# Tuning an antibody Fv against a fibronectin type-III domain

A small β-sandwich poses an awkward chemical problem: exposed nonpolar side chains sit among charged residues and backbone groups that already hydrogen-bond with water. A binder has to cover the former without leaving the latter unpaired. The target here is a fibronectin type-III domain of human Target of Nesh-SH3. All structures and binding effects below are computed predictions rather than measurements.

Target sequence: KPLQLVVGTLTPSSVFLSWGFLINPHHDWTLPSHCPNDRFYTIRYREKDKEKKWIFQICPATETIVENLKPNTVYEFGVKDNVEGGIWSKIFNHKTVVG

Starting Fv: VH: EVQLVESGGGLVQPGGSLRLSCAASGFTLSNYMMHWVRQAPGKGLEWVASIYTFGGITSYADSVKGRFTISADTSKNTAYLQMNSLRAEDTAVYYCARANQIPIFYWGQGTLVTVSS VL: DIQMTQSPSSLSASVGDRVTITCRASQSISEYLAWYQQKPGKAPKLLIYSPNDDQSGVPSRFSGSRSGTDFTLTISSLQPEDFATYYCQQLNSRRSTFGQGTKVEIK

Co-folded model of the target and the binder:
């Protein structure tokens, strides 16, 4: 089951990312809090429509900041759990603000 | 550009203490996993400790657990390694290192710690 | 902890030789592994890593491969500047352990 990713603006050159599983409000199951552990998540991002290679960032938490982005530029973002066979989230587009 | 500058190494007697500093510039510590990695003379690389300040998560090698403490002061953009109860086998060059994506892209120049009577 | 067993510990080779170095992880680390090159008196230098799509300025003679928990660094035609010690590092847990190193020497 892919993670769900939220991307928000911080500065013209940085964004905030947060991810996890949504809890269905109609079925409030407990906690997908499966084994918390030493496992990491991997963020991938790149400038959209340039066929550039992905840049990857490891994160041992469910949120992070991505820095050193160009202002006023659309980037693609994705995240996955680092378990073997982990599935990438949907690609999320986000445009950095103008500087 | 990213720079990491270690300091605080030196000669110390067994059982003594030292505090290593890693002054960072060109990035904010709060978004990265920082490592201390050591290398004894003529030996290989040994991971010592890591900190991810964006959650306060720390980890230690078994050989140093209980004796060494990694920390960061984000207001000074500096990571630290407090080393207590030092032993001869702790003699090594200690590198400060940053992983920002997946691997370690940036290494400091290293600071030598010699533990000898 | 995830143990990284690197082999061989040293090898002698001539310029132009094909060289392979292997790291075996004691448990799955997925694809997350890096290779470093270190010359005497210098800090290590990142050489290649997975799952990177973006190659740094690394010469094309260096390549990495994976089979399960076995990871291999290949130098297709050894050059004089490649005589160094090489280390692998697993990147799939916060206890980020290294292999013990492989010294590549002039034959």
């Amino acid at each position: 089951k892919p993670l769900q990713l939220v991307v928000g603006t911080l500065t013209p050159s940085s964004v905030f990312l947060s991810w996890g599983f949504l809890i269905n409000p109609h079925h409030d199951w407990t906690l997908p809090s499966h084994c918390p552990n030493d496992r990491f998540y991997t963020i991938r991002y790149r400038e959209k429509d340039k066929e550039k290679k992905w840049i990857f960032q490891i994160c041992p938490a469910t949120e992070t900041i991505v820095e050193n982005l160009k202002p006023n530029t659309v980037y693609e973002f994705g995240v996955k759990d680092n378990v073997e066979g982990g599935i990438w989230s949907k690609i999320f587009n986000h445009k950095t603000v103008v500087g | 550009e990213v720079q990491l500058v270690e300091s605080g190494g030196g000669l110390v007697q067994p059982g003594g203490s030292l505090r290593l500093s890693c002054a960072a510039s060109g990035f904010t510590l709060s978004n990265y996993m920082m490592h201390w990695v050591r290398q004894a003379p003529g030996k290989g690389l040994e991971w010592v400790a890591s900190i991810y300040t964006f959650g306060g998560i720390t980890s230690y090698a078994d050989s140093v657990k209980g004796r060494f403490t990694i920390s960061a002061d984000t207001s000074k953009n500096t990571a630290y390694l407090q080393m207590n109860s030092l032993r001869a086998e702790d003699t090594a060059v200690y590198y400060c290192a940053r992983a920002n994506q997946i691997p370690i892209f940036y290494w400091g120049q290293g600071t030598l710690v010699t533990v000898s009577s | 902890d995830i143990q990284m067993t690197q082999s061989p510990s040293s090898l002698s080779a001539s310029v132009g030789d094909r060289v392979t170095i292997t790291c075996r992880a004691s448990q799955s680390i997925s694809e997350y592994l890096a290779w470093y090159q270190q010359k005497p008196g210098k800090a290590p230098k990142l050489l290649i890593y997975s799952p990177n799509d973006d190659q740094s300025g690394v010469p094309s003679r260096f390549s990495g491969s994976r089979s399960g928990t076995d990871f291999t660094l290949t130098i297709s035609s050894l050059q004089p500047e490649d005589f160094a010690t090489y280390y692998c590092q697993q990147l799939n847990s916060r206890r980020s352990t290294f292999g013990q190193g492989t010294k590549v020497e002039i034959k």

HC and LC denote the binder's heavy and light chains, and numbering is sequential along each chain. Every trial is built on and compared with the reference, the best design so far. Initially that is the starting Fv, which has no reliably predicted binding position.

## Trial 1: HC Q101P

HC Q101P leaves predicted binding about the same. The CDR-H3 proline rests against target Q57, but with no dependable starting pose, there are no earlier contacts to compare. The mutation is not kept.

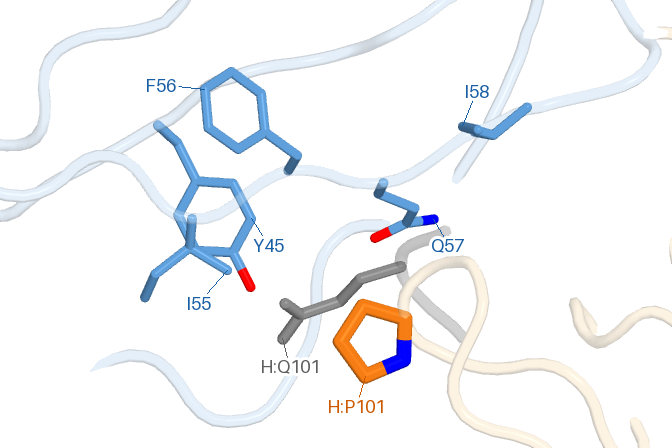
HC Q101P near target Y45 and I55 to I58, with the old side chain gray, the new one orange and the target blue. Here and below, any dashes link polar atoms that lie close in one sampled model; a bond that most other predictions lack is treated as absent in the text.

## Trial 2: HC Y32W + HC I102M

HC Y32W + HC I102M scores level with the reference. In CDR-H3, M102 lies against target I58, a reasonable nonpolar pairing, while the larger CDR-H1 ring finds no consistent partner. Neither is carried forward.

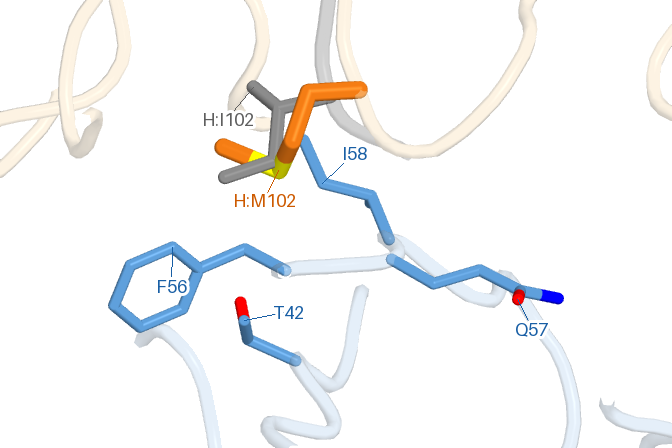
HC I102M with target T42, F56, Q57 and I58.

## Trial 3: HC I102M + LC E31Q

HC I102M + LC E31Q is predicted to impair binding. The methionine now accompanies the removal of a negative charge from CDR-L1. Neither design docks reliably, so contacts cannot explain the decline.

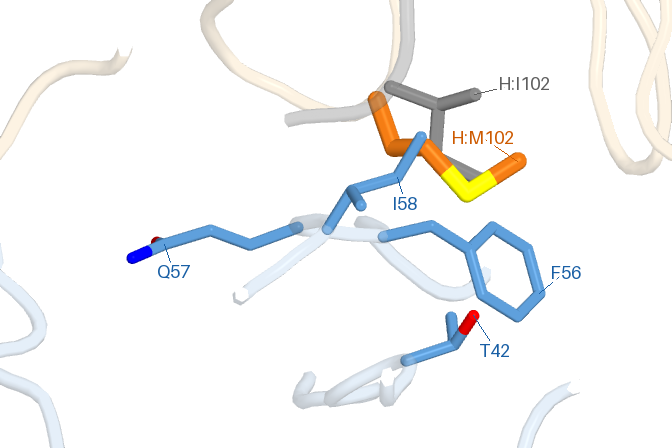
HC I102M beside target T42 and F56 to I58.

## Trial 4: LC S30N + LC S93K

LC S30N + LC S93K comes out behind in the prediction. Small serines in CDR-L1 and CDR-L3 give way to an amide and a long cation, but the pose remains too uncertain to interpret.

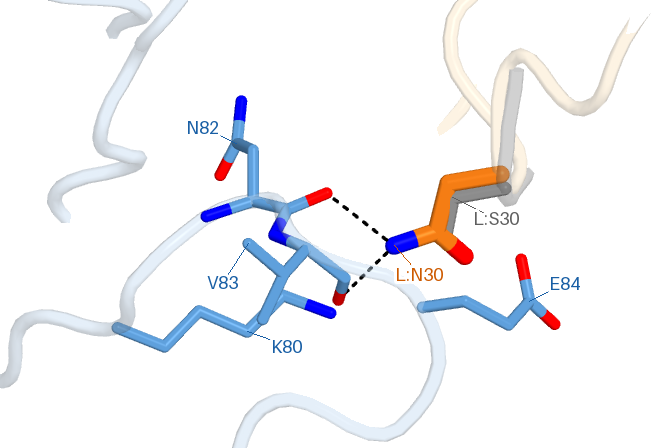
LC S30N with target K80, N82, V83 and E84.

## Trial 5: HC Y52L + HC I102M

For HC Y52L + HC I102M, the predicted effect is negative. Leucine keeps CDR-H2 hydrophobic while giving up tyrosine's ring and hydroxyl. No trustworthy interface shows whether that is the cause.

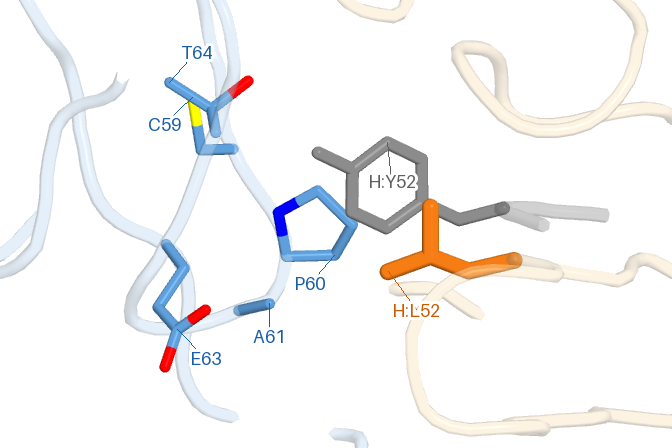
HC Y52L with target C59, P60, A61, E63 and T64.

## Trial 6: HC Y52H + LC R94G

HC Y52H + LC R94G scores below the reference. CDR-H2 gets a smaller ring, and CDR-L3 loses a positive charge and gains flexibility. The placement stays unresolved.

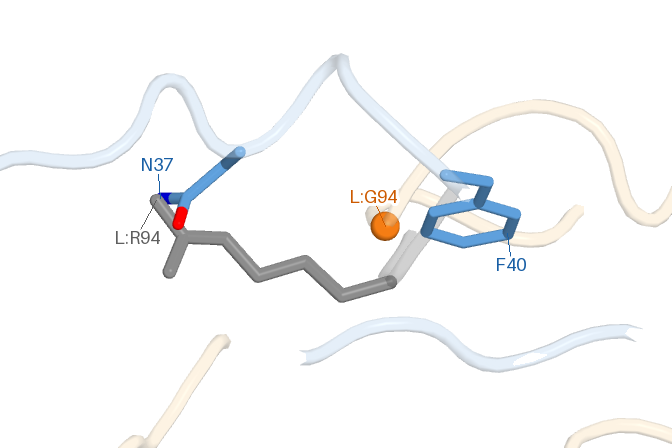
LC R94G near target N37 and F40, with the old binder overlaid on the new pose.

## Trial 7: HC Y52M + LC Y32D

HC Y52M + LC Y32D is predicted to impair binding. Tyrosines in CDR-H2 and CDR-L1 become a flexible thioether and a short acid, again without dependable contacts to explain the result.

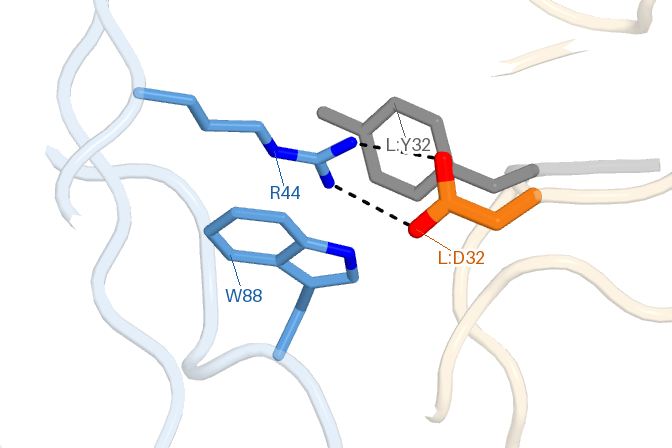
LC Y32D with target R44 and W88, the old binder superimposed on the new pose.

## Trial 8: HC Y52K + LC S93N

HC Y52K + LC S93N comes out behind in the prediction, and its pose is unsettled too. Leucine, histidine, methionine and lysine at HC 52 have all fared worse. That suggests tyrosine is useful, although each replacement has a companion mutation. The starting Fv remains the reference.

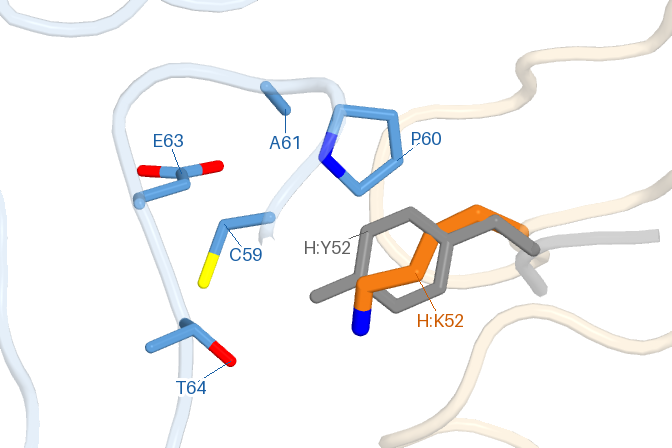
HC Y52K beside target C59 to A61, E63 and T64.

## Trial 9: HC I104K + LC L91Q

HC I104K + LC L91Q is predicted to improve binding greatly and becomes the reference. A defined pose appears, yet K104 in CDR-H3 only grazes target I55, and Q91 in CDR-L3 only brushes target F40 and I58.

Such faint contacts do not explain the gain. These polar replacements may change how the loops sit, and their contributions cannot be separated.

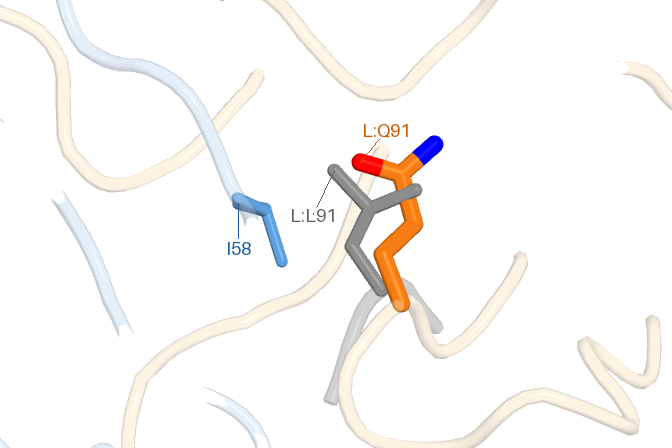
LC L91Q with target I58.

## Trial 10: LC S30M + LC R94S

LC S30M + LC R94S scores below the new reference. M30 fits more closely against target V83 and E84 than serine does. However, R94 forms a salt bridge with target D38 and hydrogen bonds to N37 and D38, whereas S94 retains only the contact with F40.

Losing the charge pair plausibly outweighs the added packing, which includes HC F54 on target I65 and HC I102 on target F56. Both mutations are dropped.

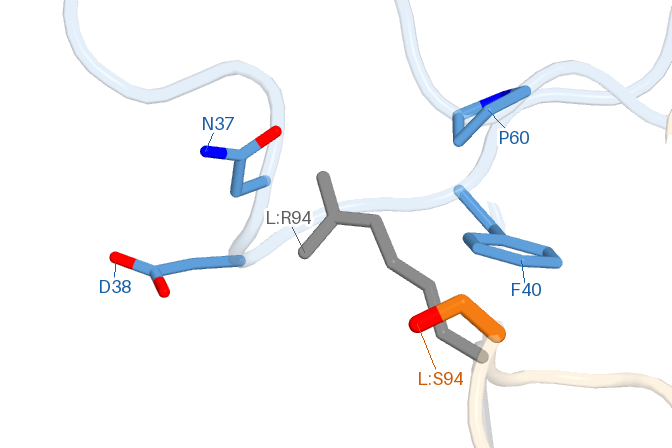
LC R94S with target N37, D38, F40 and P60.

## Trial 11: HC M33Q + LC D53N

The predicted effect of HC M33Q + LC D53N is strongly negative. In the reference, M33 in CDR-H1 covers target P60, while D53 in CDR-L2 touches target W54 and F56 and hydrogen-bonds to the W54 backbone.

The variant loses its defined pose altogether. A polar amide may suit the proline ring poorly, or the aspartate's charge may matter. The reference stands.

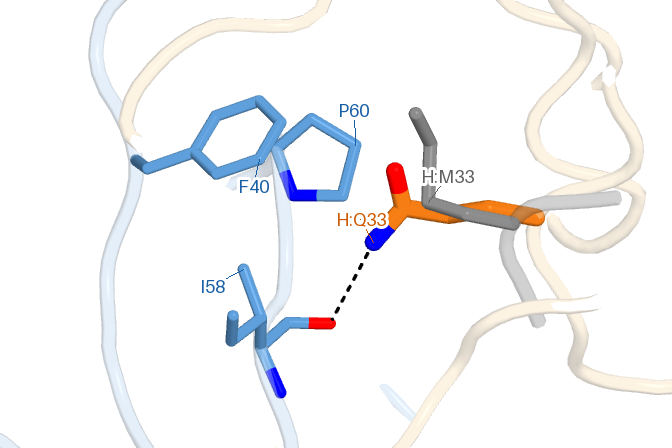
HC M33Q with target F40, I58 and P60.

## Trial 12: HC N31H

HC N31H comes out far ahead in the prediction and becomes the reference. In CDR-H1, N31 hydrogen-bonds to target Q57 and the I65 backbone. Histidine gives those up, stays against I65 and forms a hydrogen bond with target E67.

The imidazole probably suits this spot by offering a flat face to the isoleucine and a donor to the carboxylate. Elsewhere, HC Y52, F54 and I102 gain packing with target C59, I65 and F56, respectively. This time the improvement belongs to one mutation.

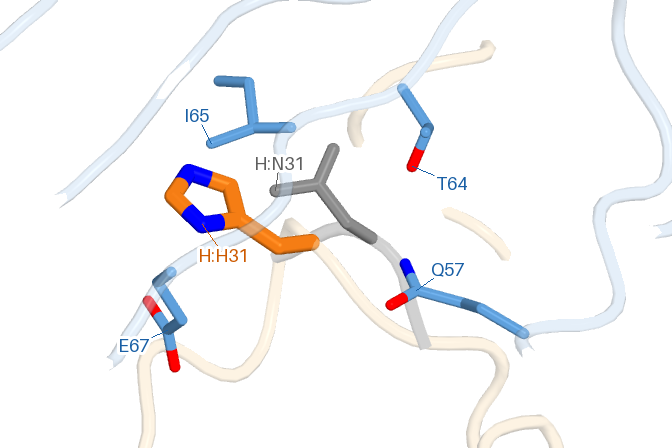
HC N31H with target Q57, T64, I65 and E67.

## Trial 13: HC F105Q + LC N92F

HC F105Q + LC N92F is predicted to improve binding, and both are carried forward. Neither residue at HC 105 consistently reaches the target. In CDR-L3, F92 trades asparagine's hydrogen bonds with target N82 for glancing contacts with D38, F40 and N82 to E84.

The benefit may be indirect. LC S93 gains a hydrogen bond to target D38, LC S30 settles against E84, and LC Y32 leaves target T42 and I58 while gaining a hydrogen bond to K80. Neither mutation can take sole credit.

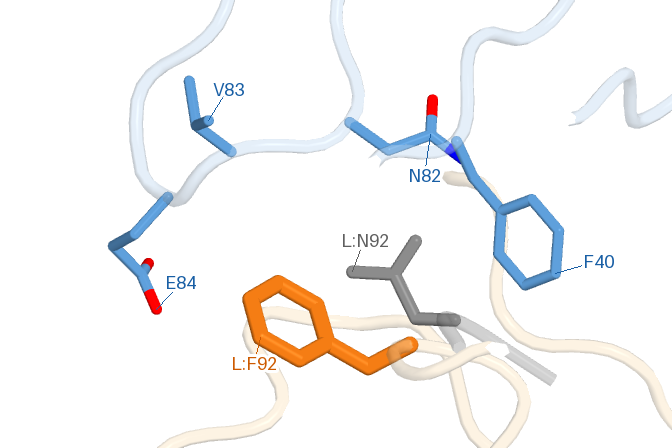
LC N92F with target F40, N82, V83 and E84.

## Trial 14: HC I102A + LC Y49E

HC I102A + LC Y49E scores far below the reference. I102 covers target F56 and I58 and pairs backbone to backbone with F56, while the framework residue Y49 also covers I58. Alanine scarcely reaches F56, and glutamate makes no lasting contact.

HC Q101 also loses target Y45 and I55. Stripping nonpolar cover from this strand likely costs more than the new hydrogen bonds elsewhere return, and the pair is discarded.

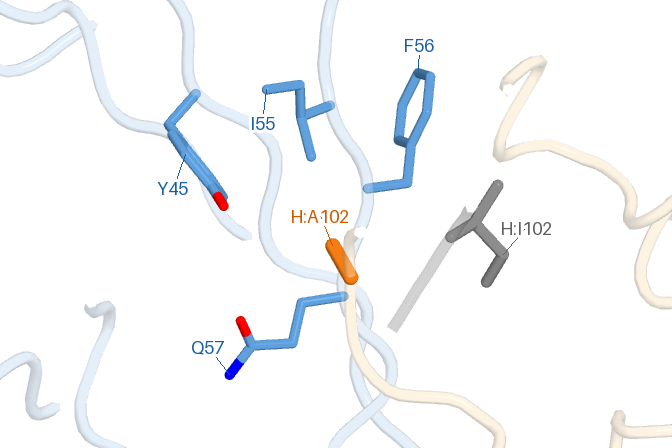
HC I102A near target Y45 and I55 to Q57, with the old binder laid over the new pose.

## Trial 15: HC T28N + HC Y32D

HC T28N + HC Y32D is predicted to impair binding severely. In the reference, both CDR-H1 residues engage target E67, T28 through a backbone hydrogen bond and Y32 through packing. N28 keeps only a faint contact, D32 disengages, and the hydrogen bond from HC H31 to E67 disappears.

Repulsion between the new aspartate and that glutamate is a plausible cause, though it is not isolated. Neither mutation is kept.

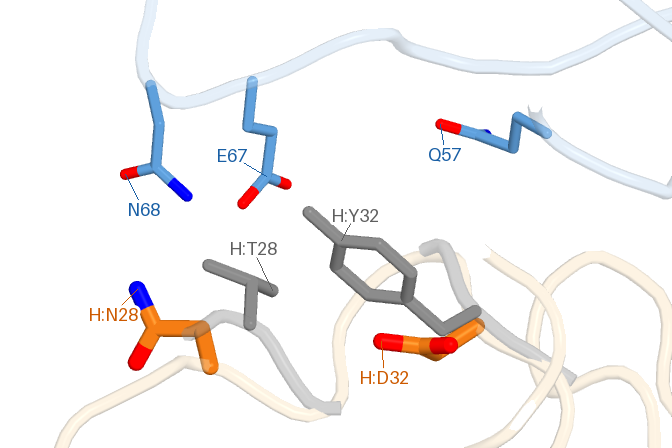
HC T28N + HC Y32D with target Q57, E67 and N68.

## Trial 16: HC Y52H + LC Y32D

HC Y52H + LC Y32D comes out behind in the prediction. HC Y52 spans target C59 to A61 and hydrogen-bonds to T64 and the E63 backbone, but histidine keeps only P60. LC D32 loses tyrosine's hydrogen bonds to target K80 and N82, and the salt bridge from LC E31 to K80 also goes.

Both positions seem to need a ring with a far-reaching hydroxyl, consistent with the earlier replacements. The reference is unchanged.

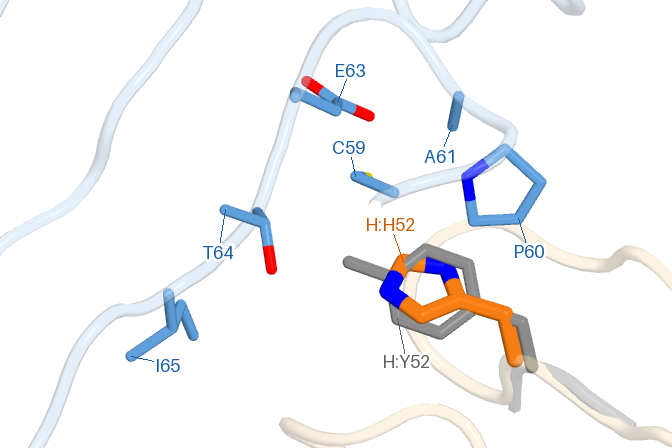
HC Y52H with target C59 to A61 and E63 to I65.

## What this target wants from a binder

The best design comes from trial 13 and carries HC N31H + I104K + F105Q and LC L91Q + N92F. It scores far above the start, with a confidently predicted interface.

Final Fv: VH: EVQLVESGGGLVQPGGSLRLSCAASGFTLSHYMMHWVRQAPGKGLEWVASIYTFGGITSYADSVKGRFTISADTSKNTAYLQMNSLRAEDTAVYYCARANQIPKQYWGQGTLVTVSS VL: DIQMTQSPSSLSASVGDRVTITCRASQSISEYLAWYQQKPGKAPKLLIYSPNDDQSGVPSRFSGSRSGTDFTLTISSLQPEDFATYYCQQQFSRRSTFGQGTKVEIK

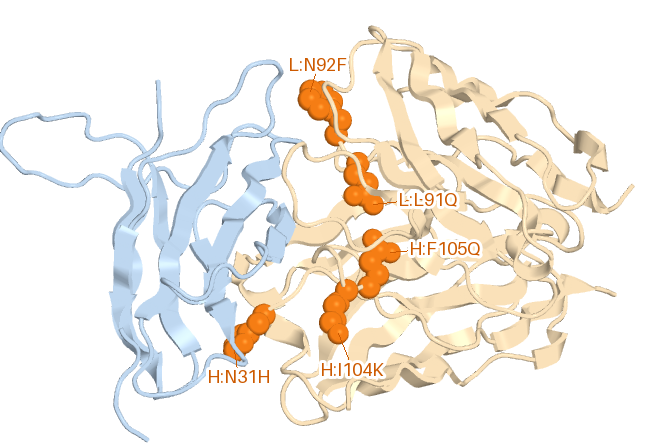
The final complex, with the target pale blue, the binder pale orange and the mutated side chains as orange spheres.

The predictions favor nonpolar cover for the target's central surface: HC I102 on F56 and I58, LC Y49 on I58, HC M33 on F40 and P60, and HC F54 on F16 and I65. HC N100 and I102 add backbone pairing with the target's F56 to I58 strand.

Around that surface, they favor well-placed polar partners. Histidine at HC 31, the only individually demonstrated gain, meets target E67 alongside HC T28 and Y32. Tyrosines at HC 52 and LC 32 combine packing with hydrogen bonds. LC S93 and R94 engage target D38, while LC E31 and R66 pair with target K80 and E84. The polar pair HC K104 and LC Q91 is also favored, despite little direct contact.

The predictions argue against shrinking the nonpolar cover, placing an acid near target E67, or replacing the contacting tyrosines or LC R94. Those cautions come from paired mutations, so each residue's share remains an inference.